Scientist: The target is a bacterial tail assembly chaperone, or possibly one domain of it: MKKFKIDLTEYNVTVSVNKRNEETNQIDLVTEEIPYPIKINLYQWLRMPGMFKGGVEICDACDLAKTIRDADDDITLDETELKLLTTAMDTLIAQKNDPARGVQALGGEVHEECIRRVFKAEEVR

The starting minibinder is: SLKKVLRLSAELSEKHPNFSFRYLPEKRAIYVEINGNPLVVWPADDDPDSDEVIITQFYADGANLSRLVKVEDVKDFFEALLEN

Where do they meet?

Colleague: Binder strands lie against the target's helical I40, Y43 and Q44, its N97 to A105 loop, and its strand around S16. The structures and outcomes here are all computed, not measured.

Scientist: The first mutant swaps W to F at position 42 and A to K at position 44. Binder W42 rests on target M48 and G102, and A44's backbone hydrogen-bonds to target Y43 and R47. What affinity change is expected?

Colleague: A decrease. F42 no longer reaches M48, and K44 rests on Y43 without those bonds. Binder salt bridges to target R47 and R69 also disappear. Either swap could be responsible.

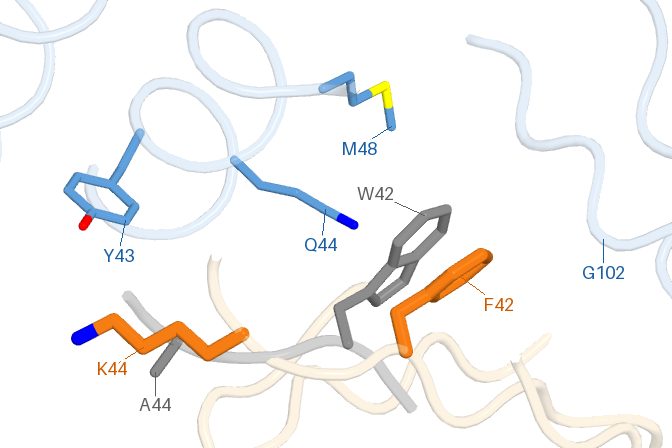
Positions 42 (W to F) and 44 (A to K) near target Y43, Q44, M48 and G102, with old side chains gray, new ones orange and target residues blue. Dashes in these pictures mark polar contacts in a single prediction; the description keeps to bonds found in a majority of the models.

Scientist: Take I to F at position 54, which nestles against target I40, Y43 and Q44. True or false: predicted binding is looser than the current lead's.

Colleague: True. The ring meets the same residues, but hydrogen bonds to target S16 and H111 vanish elsewhere. Its bulk may shift how the binder sits.

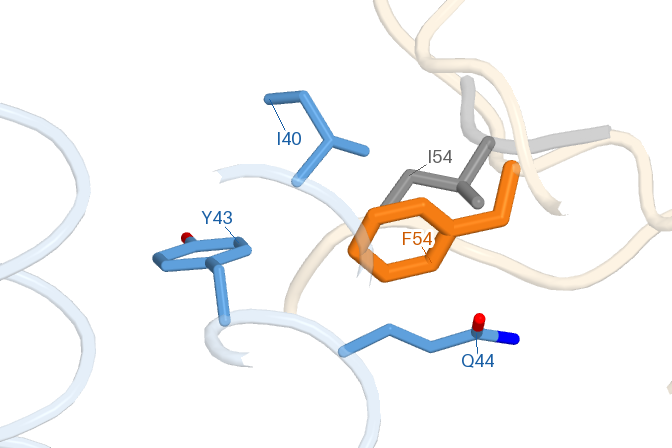
I to F at position 54, beside target I40, Y43 and Q44.

Scientist: Next come L to E at position 24, which grazes the target's P99 loop, and L to S at position 65, which lies against target I34, Y36 and V110. Would the modelled grip strengthen?

Colleague: No, it weakens greatly. E24 has no lasting contact, and S65 only brushes the target. Small, polar serine probably covers that hydrophobic patch poorly, though the glutamate may share the blame.

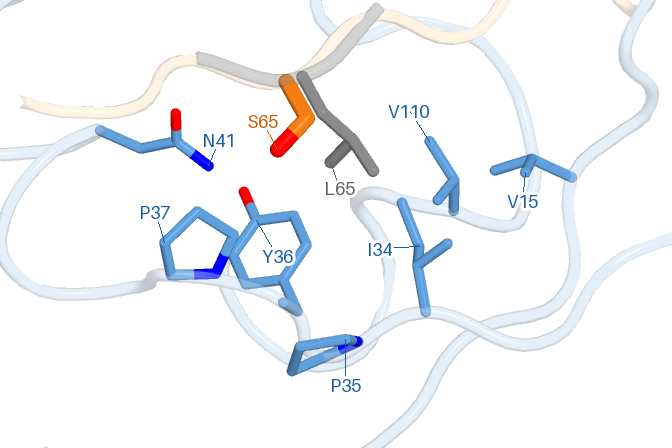
L to S at position 65, near target I34, Y36 and V110.

Scientist: What is expected from Y to I at position 31 with S to A at position 66? The tyrosine covers target P99 and A100, and the serine hydrogen-bonds to target Q44.

Colleague: No change to speak of. I31 hardly reaches the loop, while A66 meets target I40 and bonds to N41 through its backbone. Losses and gains may cancel.

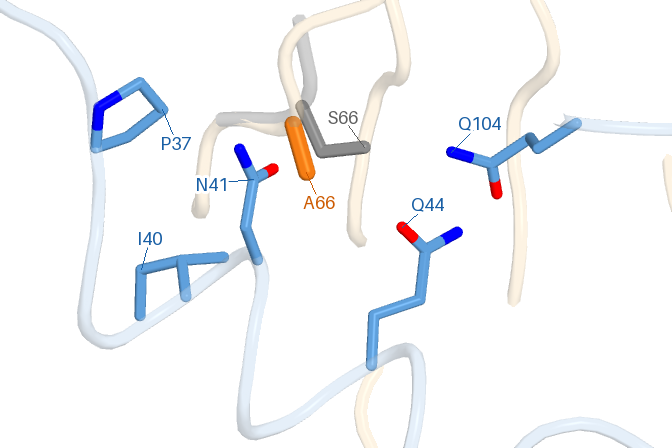
S to A at position 66, near target I40, N41 and Q44.

Scientist: Now W to L at position 42 alone, replacing the ring on target M48 and G102. True or false: it's predicted to bind less tightly.

Colleague: True. Leucine merely skims target Q44. Both smaller residues tried here lose M48, suggesting that tryptophan's reach matters.

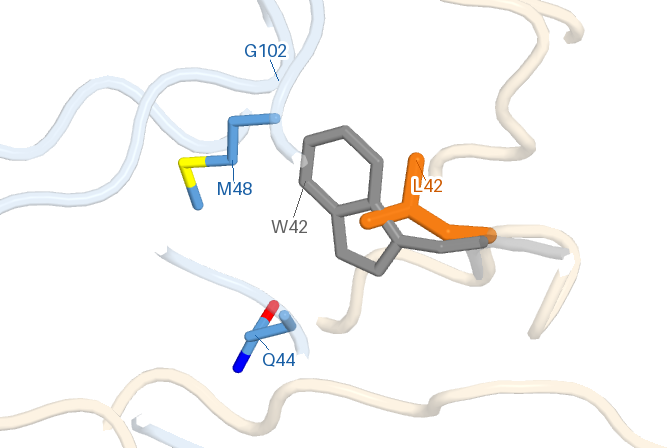
W to L at position 42, with target Q44, M48 and G102.

Scientist: Consider R to V at position 22 and N to A at position 64. The arginine hydrogen-bonds to target A100's backbone, and the asparagine to target N97, Q104, A105 and H111. Would the predicted hold tighten?

Colleague: Yes, greatly, and this becomes the current lead. V22 makes no regular contact and A64 only light ones, but binder L24 settles on target A100, and binder G36 and N37 bond to target N18. Burying polar groups costs them their water, so perhaps the old bonds didn't repay that cost. Neither swap can be credited alone.

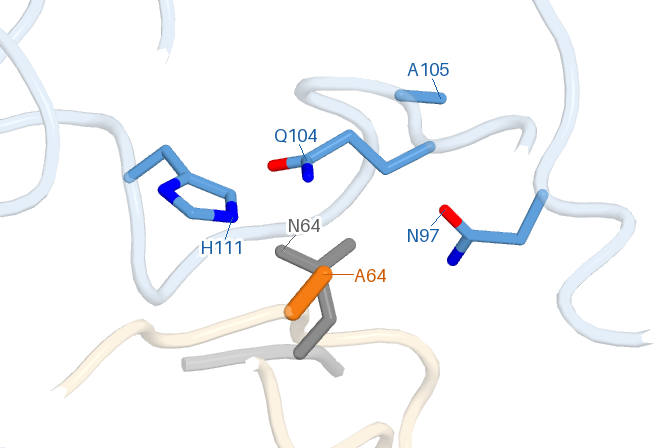
N to A at position 64, among target N97, Q104, A105 and H111.

Scientist: On that lead, what is expected from S to N at position 66, whose backbone now bonds to target N41?

Colleague: An increase in affinity, so it joins the current lead. N66 keeps that bond, lies against target I40 and Q44, and adds hydrogen bonds to N41 and Q104. The longer amide seems to bridge the target's helix and loop.

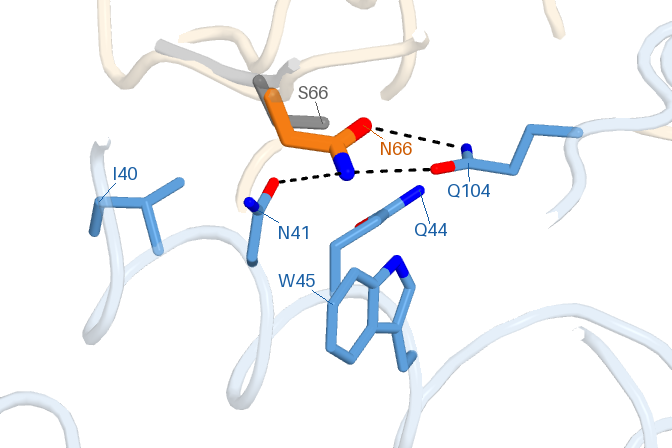
S to N at position 66, near target I40, N41, Q44 and Q104.

Scientist: Try Y to F at position 31, over target P99 and A100, with E to A at position 83, away from the interface. True or false: modelled binding loosens.

Colleague: False, it's roughly equal. F31 covers the same residues, apparently without needing a hydroxyl, and A83 stays clear of the target.

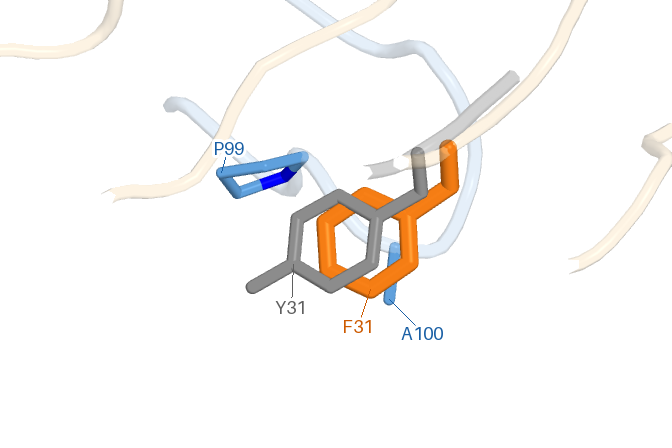
Y to F at position 31, against target P99 and A100.

Scientist: Would K to M at position 3 and L to F at position 12 strengthen the predicted grip? Both sit in a binder helix without stable target contacts.

Colleague: No, it stays about where it was. The new side chains don't engage the target either, which probably explains it.

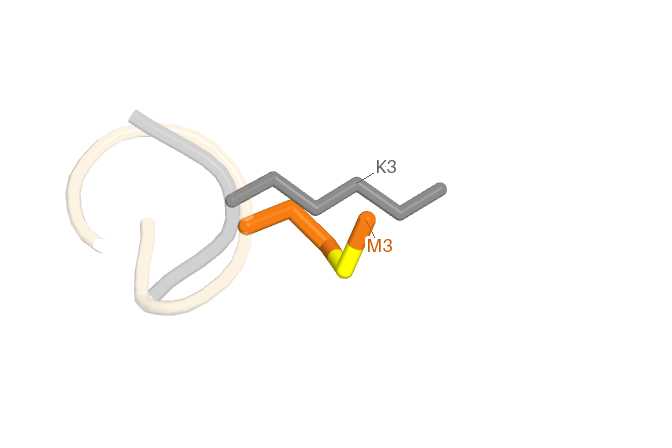
K to M at position 3, with no target residue near enough to show.

Scientist: What is expected from Y to F at position 31 by itself, again on target P99 and A100?

Colleague: Essentially no change. The ring keeps both contacts, confirming that the hydroxyl adds little in these models.

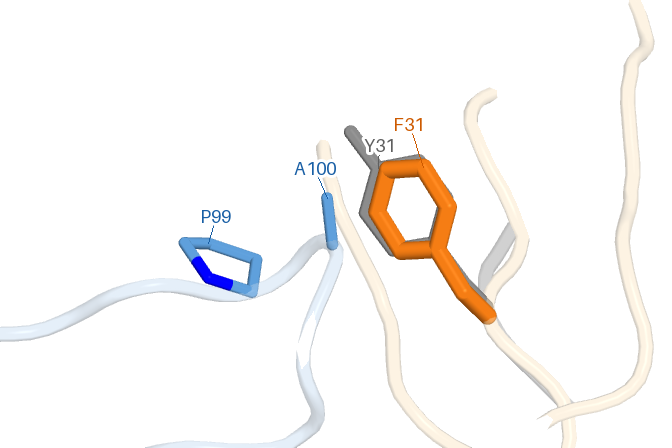
Y to F at position 31, beside target P99 and A100.

Scientist: Next is V to K at position 22, where valine has no consistent partner. True or false: predicted affinity falls.

Colleague: False, it holds level. Lysine just grazes target A100. That hints that position 64 drove the earlier gain, but lysine isn't arginine, so it remains unproven.

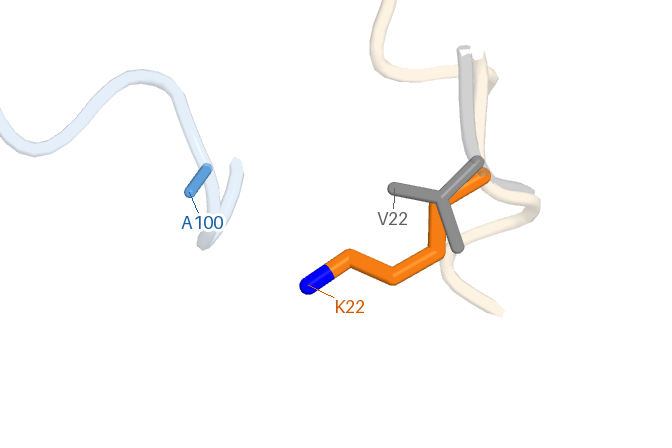
V to K at position 22, near target A100.

Scientist: The binder's last residue touches target K19 and shares a backbone hydrogen bond with target R20. Would N to E at position 84 tighten modelled binding?

Colleague: No, it's much the same. Both contacts persist, and any attraction to K19 may be offset by the like charge of nearby target E32.

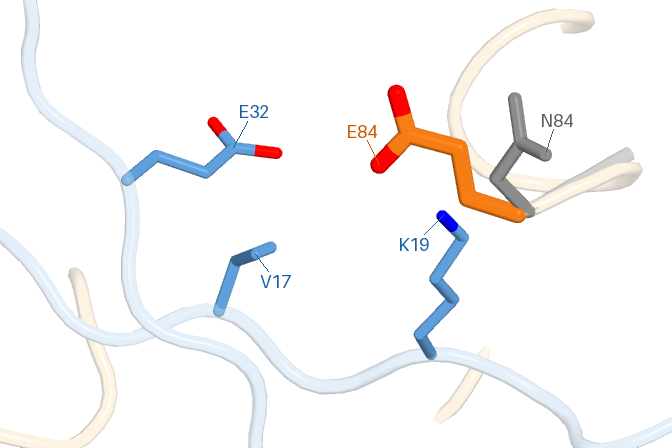
N to E at position 84, with target V17, K19 and E32.

Scientist: What is expected from N to M at position 37, which touches target N18 and bonds to its backbone?

Colleague: Hardly any change. Methionine lets go, and binder G36 loses its N18 bond too, while binder D46 gains a salt bridge to target R47. The N18 contacts may be dispensable, or compensated.

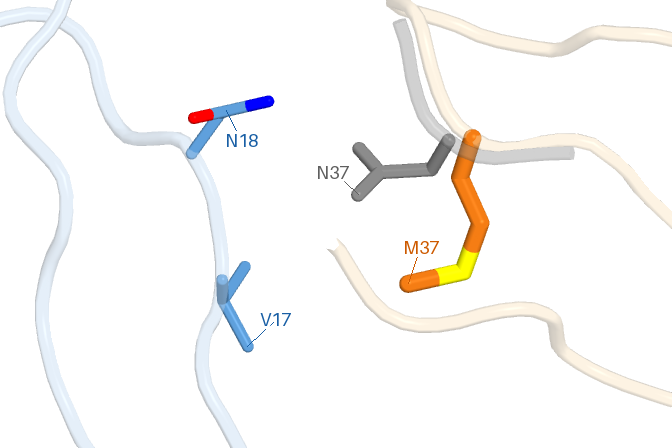
N to M at position 37, near target V17 and N18.

Scientist: This mutant pairs S to R at position 20, off the interface, with Y to F at position 31, on target P99 and A100. True or false: the predicted hold slackens.

Colleague: False, it's comparable. The arginine finds no regular partner, and the ring again keeps its contacts.

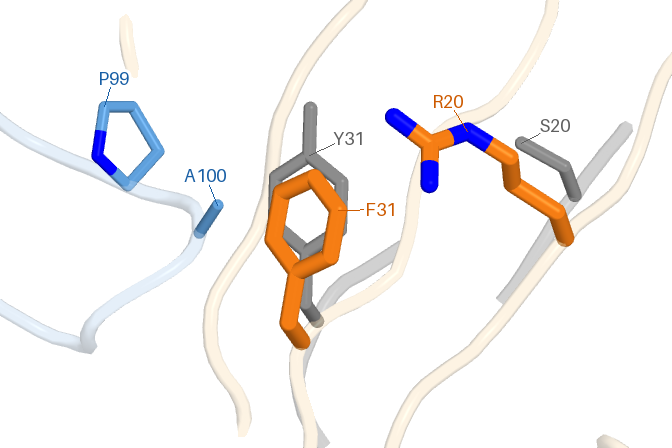
S to R at position 20 and Y to F at position 31, with target P99 and A100.

Scientist: Take N to W at position 35, which touches target I27, and F to H at position 58, which lies on target N97, P99, V103 and Q104. Would the computed grip improve?

Colleague: No, it barely moves. W35 only brushes target R20. H58 keeps those loop contacts except V103, so a flat polar ring seems an adequate substitute.

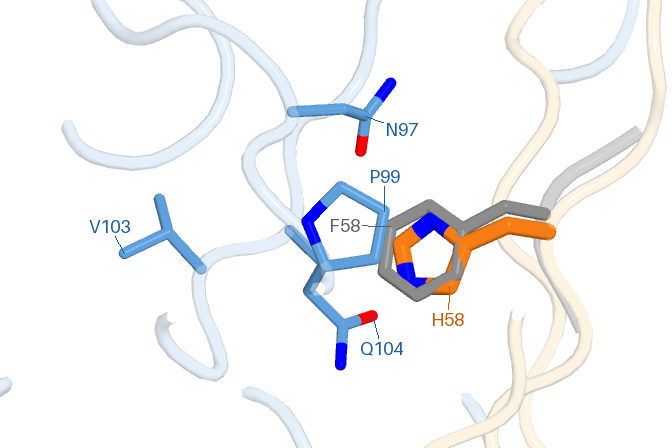
F to H at position 58, beside target N97, P99, V103 and Q104.

Scientist: What is expected from P to F at position 38, on target P99, with F to L at position 58, replacing that same ring along the loop?

Colleague: A large decrease in affinity. F38 still meets P99, but L58 retains only P99, and binder L24 and W42 lose contacts too. Removing the ring at 58 or crowding 38 could unseat the loop; this mutant can't tell us which.

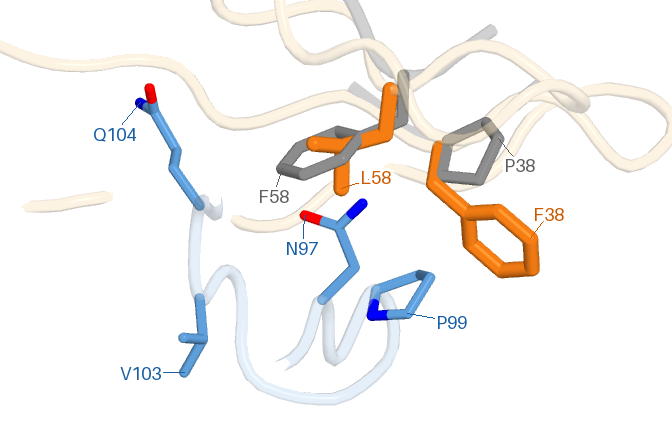
F to L at position 58 and P to F at position 38, near target N97, P99, V103 and Q104.

Scientist: Now L to M at position 68, against target I40 and R69. True or false: it's predicted to bind less tightly.

Colleague: False, it's about even. Methionine keeps I40 and trades R69 for target Y43, and binder E52's salt bridge to R69 goes. Either hydrophobic side chain appears to serve.

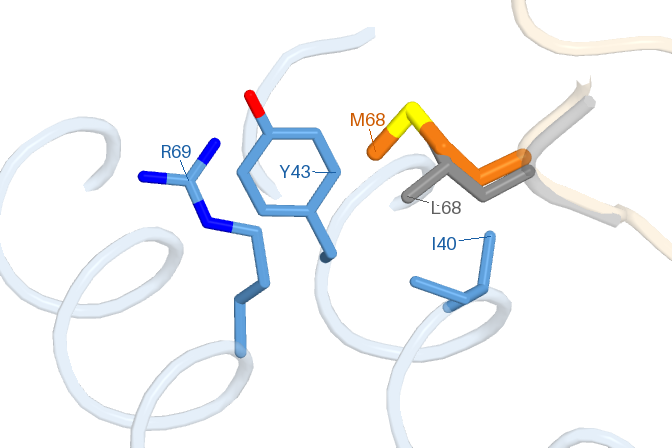
L to M at position 68, with target I40, Y43 and R69.

Scientist: Would N to A at position 66 strengthen modelled binding? That asparagine touches target I40 and Q44 and hydrogen-bonds to N41 and Q104.

Colleague: No, it weakens it. Alanine keeps I40 and the backbone bond to N41 but loses the side-chain bonds. Like serine, it's probably too short to bridge helix and loop.

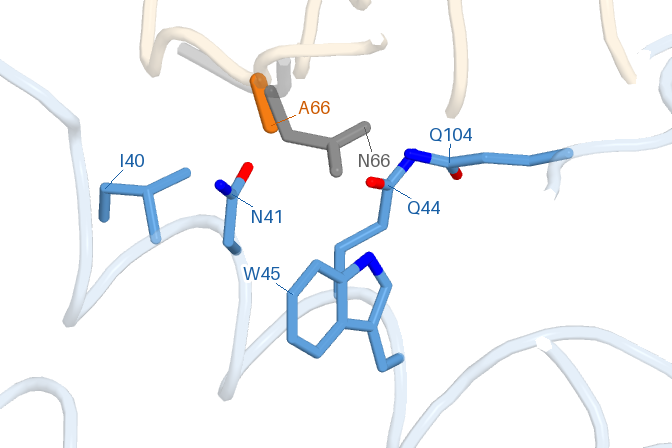
N to A at position 66, near target I40, N41, Q44 and Q104.

Scientist: What is expected from A to P at position 44, whose backbone bonds to target Y43 and R47?

Colleague: No appreciable change. Both bonds survive, presumably through the carbonyl, since proline has no backbone NH to donate.

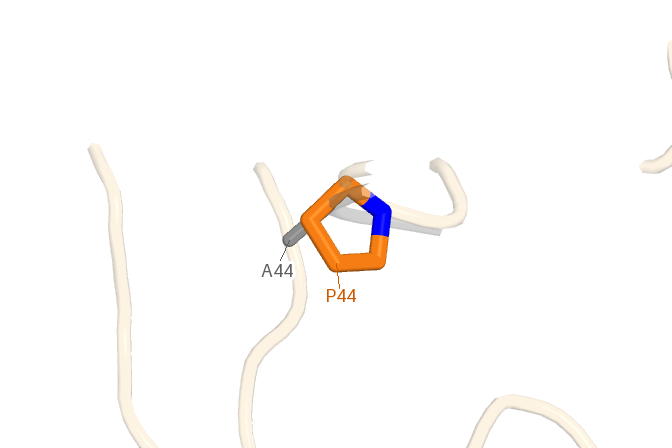
A to P at position 44, with no target residue drawn.

Scientist: Which design comes out best overall?

Colleague: The one carrying R to V at position 22, N to A at position 64 and S to N at position 66. It's predicted to bind far better than the start, with a confidently modelled interface: SLKKVLRLSAELSEKHPNFSFVYLPEKRAIYVEINGNPLVVWPADDDPDSDEVIITQFYADGAALNRLVKVEDVKDFFEALLEN

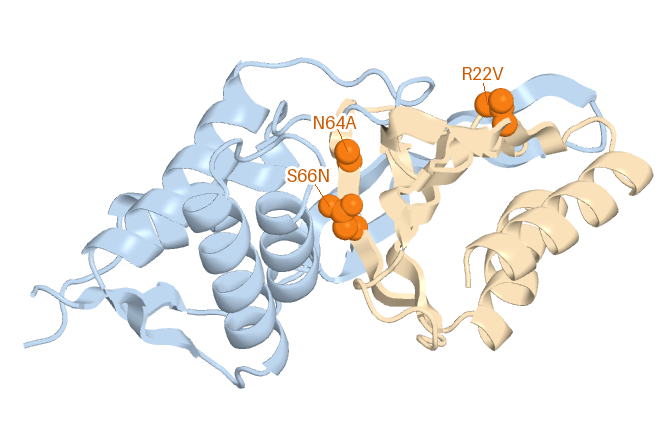
The final complex, with the target pale blue, the binder pale orange and the changed side chains as orange spheres.

Scientist: So what does this target want from a binder?

Colleague: The predictions favor tryptophan at binder position 42, reaching target M48, isoleucine at 54 against the target's helix, and asparagine at 66, linking target N41 and Q104. They also favor alanine at 64 with valine or lysine at 22, though alanine's own share is unresolved. Position 68 accepts leucine or methionine, and 31 either tyrosine or phenylalanine. On evidence from paired swaps only, keep a hydrophobic residue at 65, a ring at 58 and proline at 38.

They disfavor smaller residues at 42 or 66 and a bulky ring at 54, and warrant caution with glutamate at 24 or lysine at 44. Swaps away from the interface bring no predicted gain.